Scientist: A tryptophan on a strand of the ribosomal silencing factor RsfS, from Oscillospiraceae, marks the site facing this 70-residue minibinder.

The target is MACENKTVNIIFQVLDSKKAKDIEVLDVRGLTTLADYFIIATGGSDRQVQALCDHVEEELEKQDVFPVNKEGYRSGEWVLLGYDDAIVHIFQQEPRDFYDLARIWKDAVSVDMSDIAVQ

The starting binder is MSLEEELEKIEEKVKDFPSAQKFFKKILKKVEKYKEKNPEEFEDEDYYLESFRPAIKGLKITLELAANMQ

This is the structural model for those sequences.
């Protein structure tokens, strides 16, 4: 079953179609007020991280959805792209392994996106 | 405000929360490693600060999660 949040489904589909690795969708409602969902993905290089961010922005702009934050873009090591109800974290592999956010946020509910995955 | 100044302010907030303190120490380790690789003065302070802002926001999220679980 896809996520009930339309914006999250679009973000996942863009990241998946553009070959981001290890995409995780975490339901954080009830754990924080900063967002309803966190989305974590890996790009293979600083340029792919930047490109994944660009693709997400481009697709959501077609839906008149715009980010409220974009941070870390220039380095392409860890980009945080924040929307009203979802925060997207696009990492290179090394910083993802080092920070290990999914472990730190282990009480968040992982959302099964397999019904819309193409990878 | 410099990255070091921001980290100093956050240090007091994380002292009582082990998961937030662990994350904070990870950030310090990355900053120290960055300084070792770039021993010259930082040429682009905005780039340096911008590169670490996702980690600062991740720490603030971790602090909120820890506080809500107490």
């Amino acid at each position: 079953m896809a996520c009930e949040n339309k914006t999250v489904n679009i973000i996942f589909q863009v990241l998946d179609s553009k070959k981001a690795k290890d995409i995780e969708v975490l339901d954080v409602r009830g754990l924080t007020t900063l967002a309803d969902y966190f989305i974590i993905a890996t790009g293979g290089s600083d340029r792919q991280v930047q490109a994944l961010c660009d693709h997400v922005e481009e697709e959501l702009e077609k839906q008149d959805v715009f980010p409220v934050n974009k941070e870390g873009y220039r380095s392409g090591e860890w980009v945080l792209l924040g929307y009203d109800d979802a925060i997207v974290h696009i990492f290179q592999q090394e910083p993802r392994d080092f920070y290990d956010l999914a472990r730190i946020w282990k009480d968040a509910v992982s959302v099964d996106m397999s019904d819309i995955a193409v990878q | 405000m410099s990255l070091e100044e921001e980290l100093e302010k956050i240090e007091e907030k994380v002292k009582d929360f082990p998961s937030a303190q662990k994350f904070f120490k990870k950030i310090l380790k990355k900053v120290e490693k960055y300084k070792e690789k770039n021993p010259e003065e930082f040429e682009d302070e905005d780039y340096y600060l911008e590169s670490f802002r996702p980690a600062i926001k991740g720490l603030k999220i971790t602090l909120e999660l820890a506080a809500n679980m107490q």

Colleague: That is the target's Trp78. The binder's third helix lies across it and reaches Trp105, while its second helix covers the target's Phe98 and Tyr99. Every structure and binding effect here is computed, not measured.

Scientist: I need a binder at least as good as the start. Does S19D clear that bar?

Colleague: Yes, it is predicted to surpass it, becoming the current lead. Neither serine nor aspartate at this second-helix position steadily touches the target, so contacts don't explain the gain.

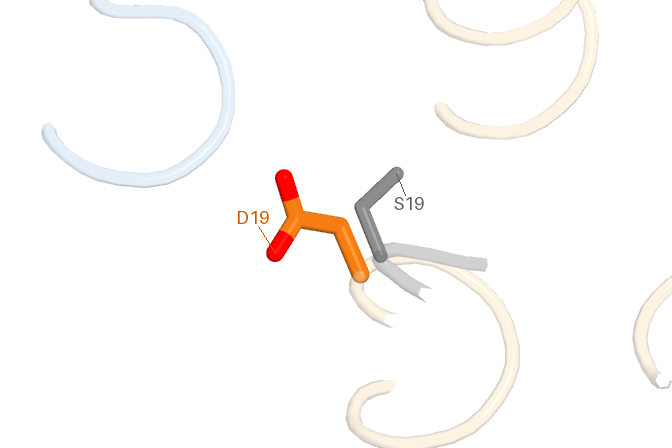
S19D, with no target residue near enough to draw; close-ups show old side chains gray, new ones orange and target residues blue. Dashes in these pictures mark polar contacts in a single prediction; the text goes by what most predictions agree on, which may be fewer bonds.

Scientist: Would I61R+E64W disrupt binding?

Colleague: Yes, severely, with no reliable binding mode predicted. In the third helix, Ile61 sits against the target's Leu34, Phe38 and Trp105, and Glu64 hydrogen-bonds to its Thr32 and Thr33. Burying a charge or losing those bonds could each be responsible.

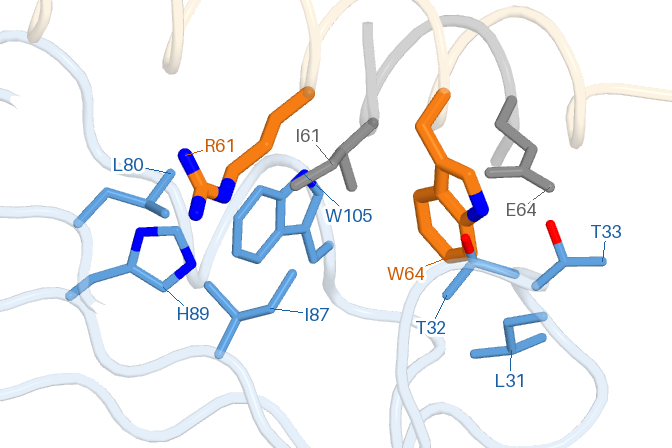
I61R+E64W overlaid on the earlier pose, near target Thr32, Thr33 and Trp105.

Scientist: Does E64K alone gain or lose affinity?

Colleague: It loses predicted affinity. Lysine rests against the target's Leu34 but gives up both threonines, suggesting that this loop prefers a hydrogen-bond acceptor.

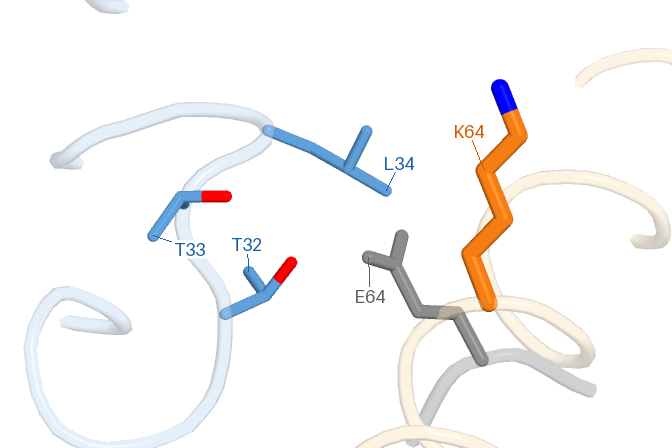
E64K beside target Thr32, Thr33 and Leu34.

Scientist: Weaker or stronger with E50Y+P54I+L65Y?

Colleague: Much weaker in the prediction, with no dependable placement. Three third-helix contacts change together: Glu50 bonding to the target's backbone at Gly72 and Tyr73, Pro54 against its Trp78 and Leu80, and Leu65 against its Leu31 and Trp105. No single replacement can be blamed.

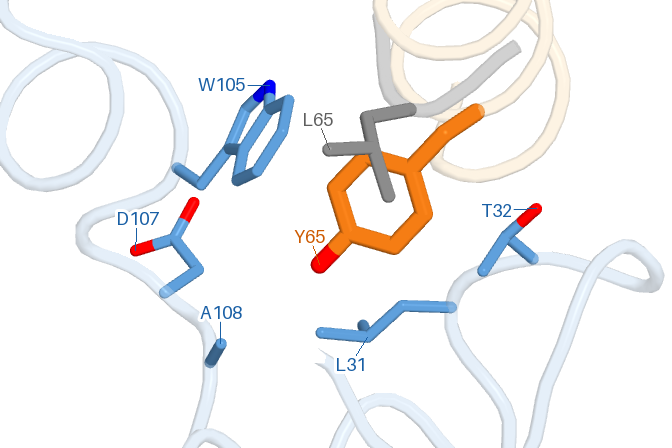
L65Y overlaid on the earlier pose, near target Leu31, Thr32 and Trp105.

Scientist: Does E50Q by itself at least match the current lead?

Colleague: No, it is predicted to fall far short, with no credible docking. Glutamine keeps glutamate's shape but drops its charge, so the target's backbone NH groups around Gly72 and Tyr73 probably need a carboxylate.

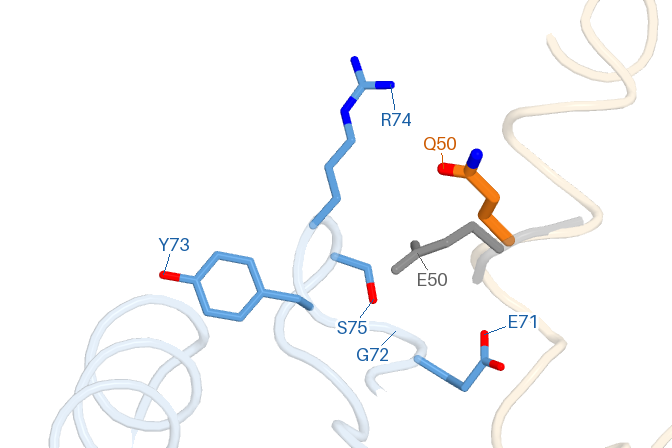
E50Q near target Gly72, Tyr73 and Arg74.

Scientist: Would E50D+A55Y+K57N disrupt binding?

Colleague: Yes, badly; the modelled complex becomes unreliable. Position 50 keeps its charge, but tyrosine may not fit where the binder's Ala55 meets the target's Trp78 and Tyr99. Asparagine also cannot reproduce Lys57's salt bridge to target Glu71. These effects aren't separated.

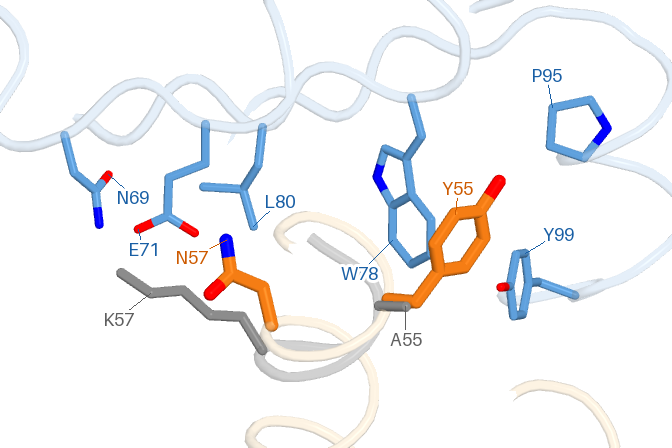
A55Y and K57N overlaid on the earlier pose, near target Glu71, Trp78 and Tyr99.

Scientist: Does S51M gain or lose affinity?

Colleague: It gains predicted affinity and becomes the current lead. This third-helix serine only grazes the target's Ser75, whereas methionine packs against it. The binder's Glu50 also adds a backbone-to-backbone hydrogen bond with target Gly72, so the longer side chain may help seat this end of the helix.

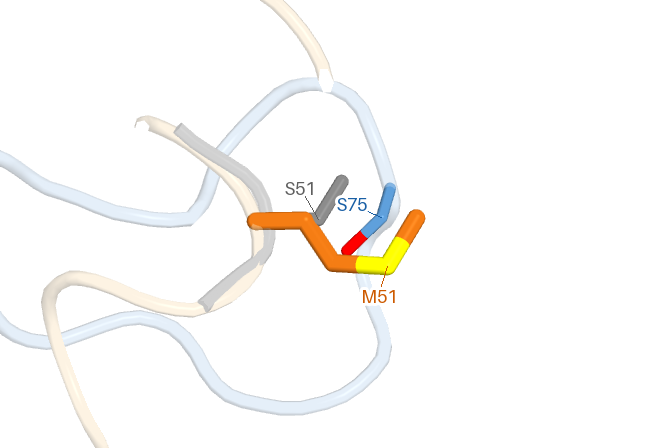
S51M beside target Ser75.

Scientist: Weaker or stronger with K22E+F23L+E64D?

Colleague: Stronger, by prediction, and all three carry forward. In the second helix, Lys22 has no lasting contact, but glutamate pairs with the target's Arg103 and touches Ile104. Leu23 keeps phenylalanine's contacts with target Tyr99, Leu101 and Ile104. Asp64 retains the bond to target Thr32, loses Thr33 and picks up Leu34. The binder's Asp19 also now pairs with target Lys106. Better charge matching is plausible, but the credit is shared.

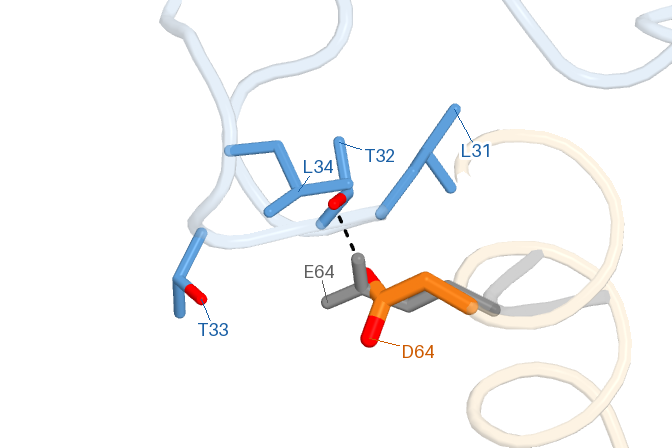
E64D beside target Thr32, Thr33 and Leu34.

Scientist: Is E50P+P54I+L65F at least as good as the current lead?

Colleague: No, it is predicted to fall far below, without a trustworthy pose. Proline removes the carboxylate facing the target's Gly72 loop, which could suffice. Isoleucine beside target Trp78 and phenylalanine beside Trp105 also add bulk, with unknown individual effects.

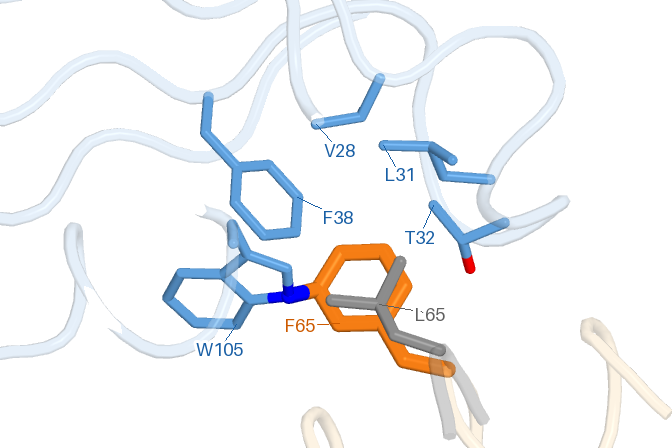
L65F near target Leu31, Thr32 and Trp105.

Scientist: Would I27Y+A55L+N68L disrupt binding?

Colleague: Yes, heavily; no convincing complex is predicted. Ile27, in the second helix, only brushes the target's Tyr99. Ala55 lies against target Trp78, and Asn68, near the binder's end, hydrogen-bonds to the backbone of target Leu31, which a leucine side chain cannot do. Crowding or that missing bond might explain it.

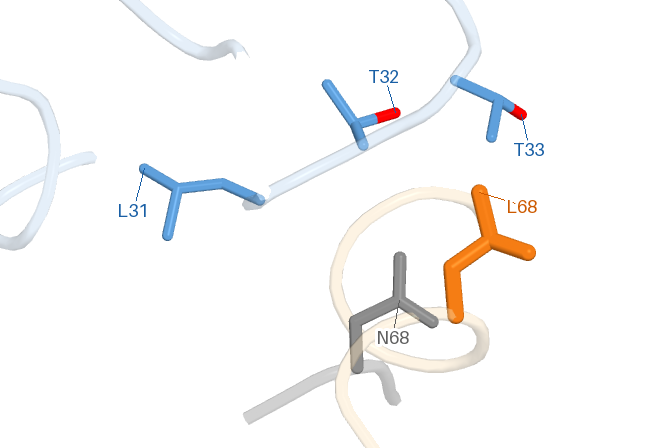
N68L overlaid on the earlier pose, near target Leu31, Thr32 and Thr33.

Scientist: Does P54V gain or lose affinity?

Colleague: It loses a great deal of predicted affinity. Valine touches the same target residues as proline: Glu71, Gly72, Trp78 and Leu80. Yet the binder's Glu50 loses its hydrogen bonds to the Gly72 and Tyr73 backbone. Proline's compact ring may shape the helix so that Glu50 can reach them.

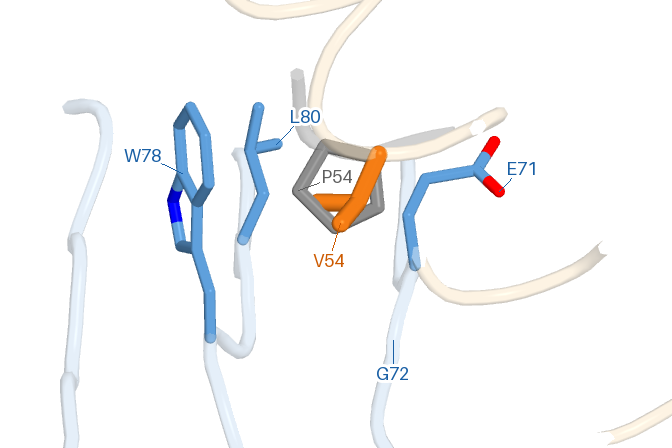
P54V among target Glu71, Gly72, Trp78 and Leu80.

Scientist: Weaker or stronger with P54M?

Colleague: Far weaker as modelled, with no secure placement. A flexible side chain serves no better than a branched one, suggesting that the spot beside target Trp78 needs proline's geometry as well as its hydrophobicity.

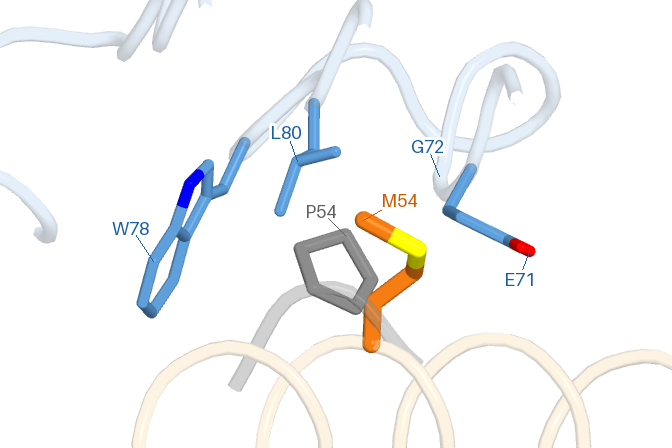
P54M overlaid on the earlier pose, among target Glu71, Gly72, Trp78 and Leu80.

Scientist: Does F52L hold up against the current lead?

Colleague: No, it is predicted to fall short. This third-helix phenylalanine just skims the target's Tyr99, and leucine makes no steady contact, although the binder's Ala55 now touches Tyr99. Such small shifts hardly explain the loss; the ring may support the binder's own fold.

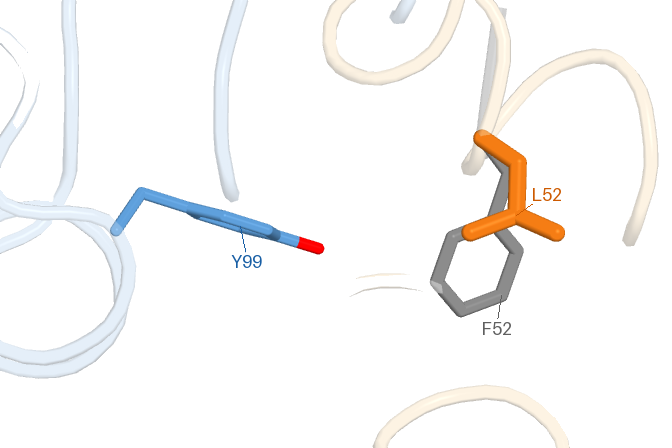
F52L near target Tyr99.

Scientist: Would K30M+G58A disrupt binding?

Colleague: No, predicted binding improves, making this the current lead. In the second helix, Met30 gives up lysine's salt bridge to the target's Glu94 but covers Tyr99 as well as Phe98. In the third, Gly58 scarcely meets target Trp105, while alanine's methyl contacts Trp78, Leu101 and Trp105. The binder's Tyr34 also gains a hydrogen bond to target Glu77. Fuller hydrophobic packing probably helps, though either replacement could be responsible.

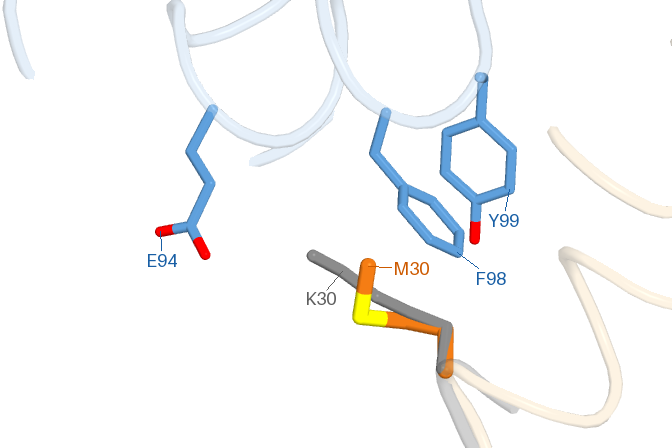
K30M beside target Glu94, Phe98 and Tyr99.

Scientist: Does E50D alone gain or lose affinity?

Colleague: Neither; predicted affinity is about conserved, and the current lead keeps Glu50. The shorter aspartate still bonds to the target's Gly72 backbone, though not to Tyr73 or Arg74. Given glutamine's earlier result, charge seems to matter more than reach.

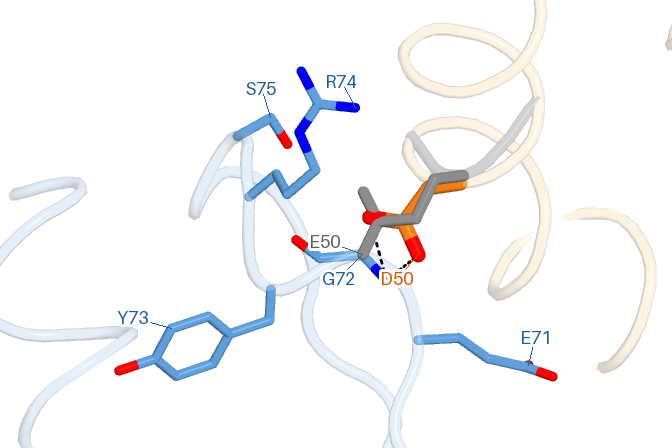
E50D beside target Gly72, Tyr73 and Arg74.

Scientist: Weaker or stronger with K25N+I61T+L63I?

Colleague: Neither, by prediction, so the current lead stays. Binder positions 25 and 63, in the second and third helices, have no steady target contact before or after. Thr61, branched like isoleucine, still meets the target's Leu34, Phe38 and Trp105.

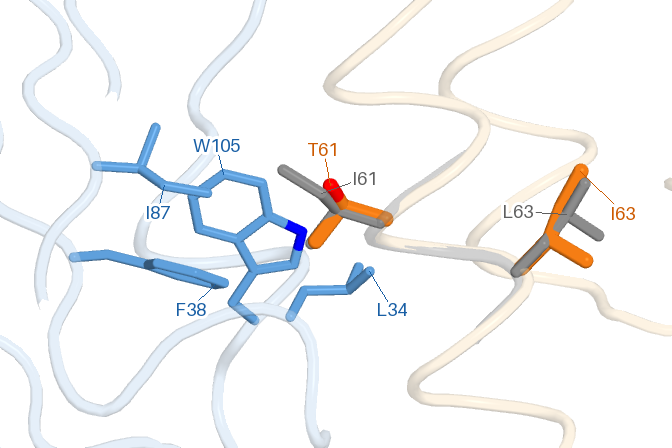
I61T and L63I, with target Leu34, Phe38 and Trp105.

Scientist: Which design is best overall?

Colleague: The one carrying S19D+K22E+F23L+K30M+S51M+G58A+E64D. It is predicted to bind far better than the start, with a confidently modelled interface.

Its sequence is MSLEEELEKIEEKVKDFPDAQELFKKILKMVEKYKEKNPEEFEDEDYYLEMFRPAIKALKITLDLAANMQ

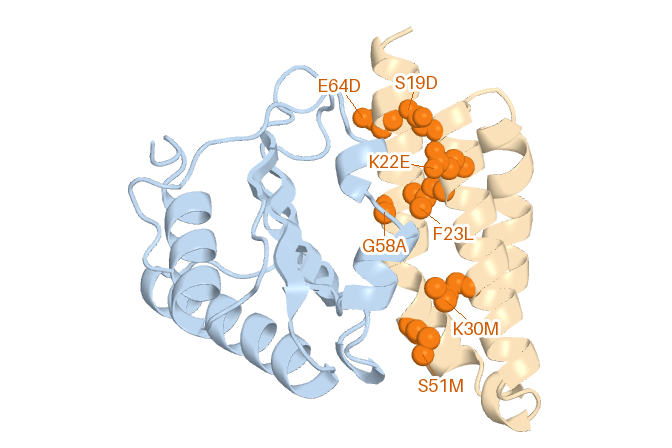
The final complex, with the target pale blue, the binder pale orange and side chains changed from the start as orange spheres.

Scientist: What does this target want from a binder?

Colleague: The predictions favor a carboxylate at binder position 50 for the target's Gly72 loop, proline at 54 against Trp78, and an acid at 64 for Thr32. They favor methionine at 51 against Ser75, and keeping Phe52.

The best design sets small alanines at 55 and 58 against target Trp78, isoleucine at 61 (threonine is tolerated) and leucine at 65 against Trp105, and Leu23 and Met30 over Tyr99. Its acids at 19 and 22 meet target Lys106 and Arg103.

The predictions argue against removing the charge at 50, replacing Pro54, or putting lysine at 64. Bulkier residues at 55, 61 and 65 also look risky, though they appear only alongside other replacements.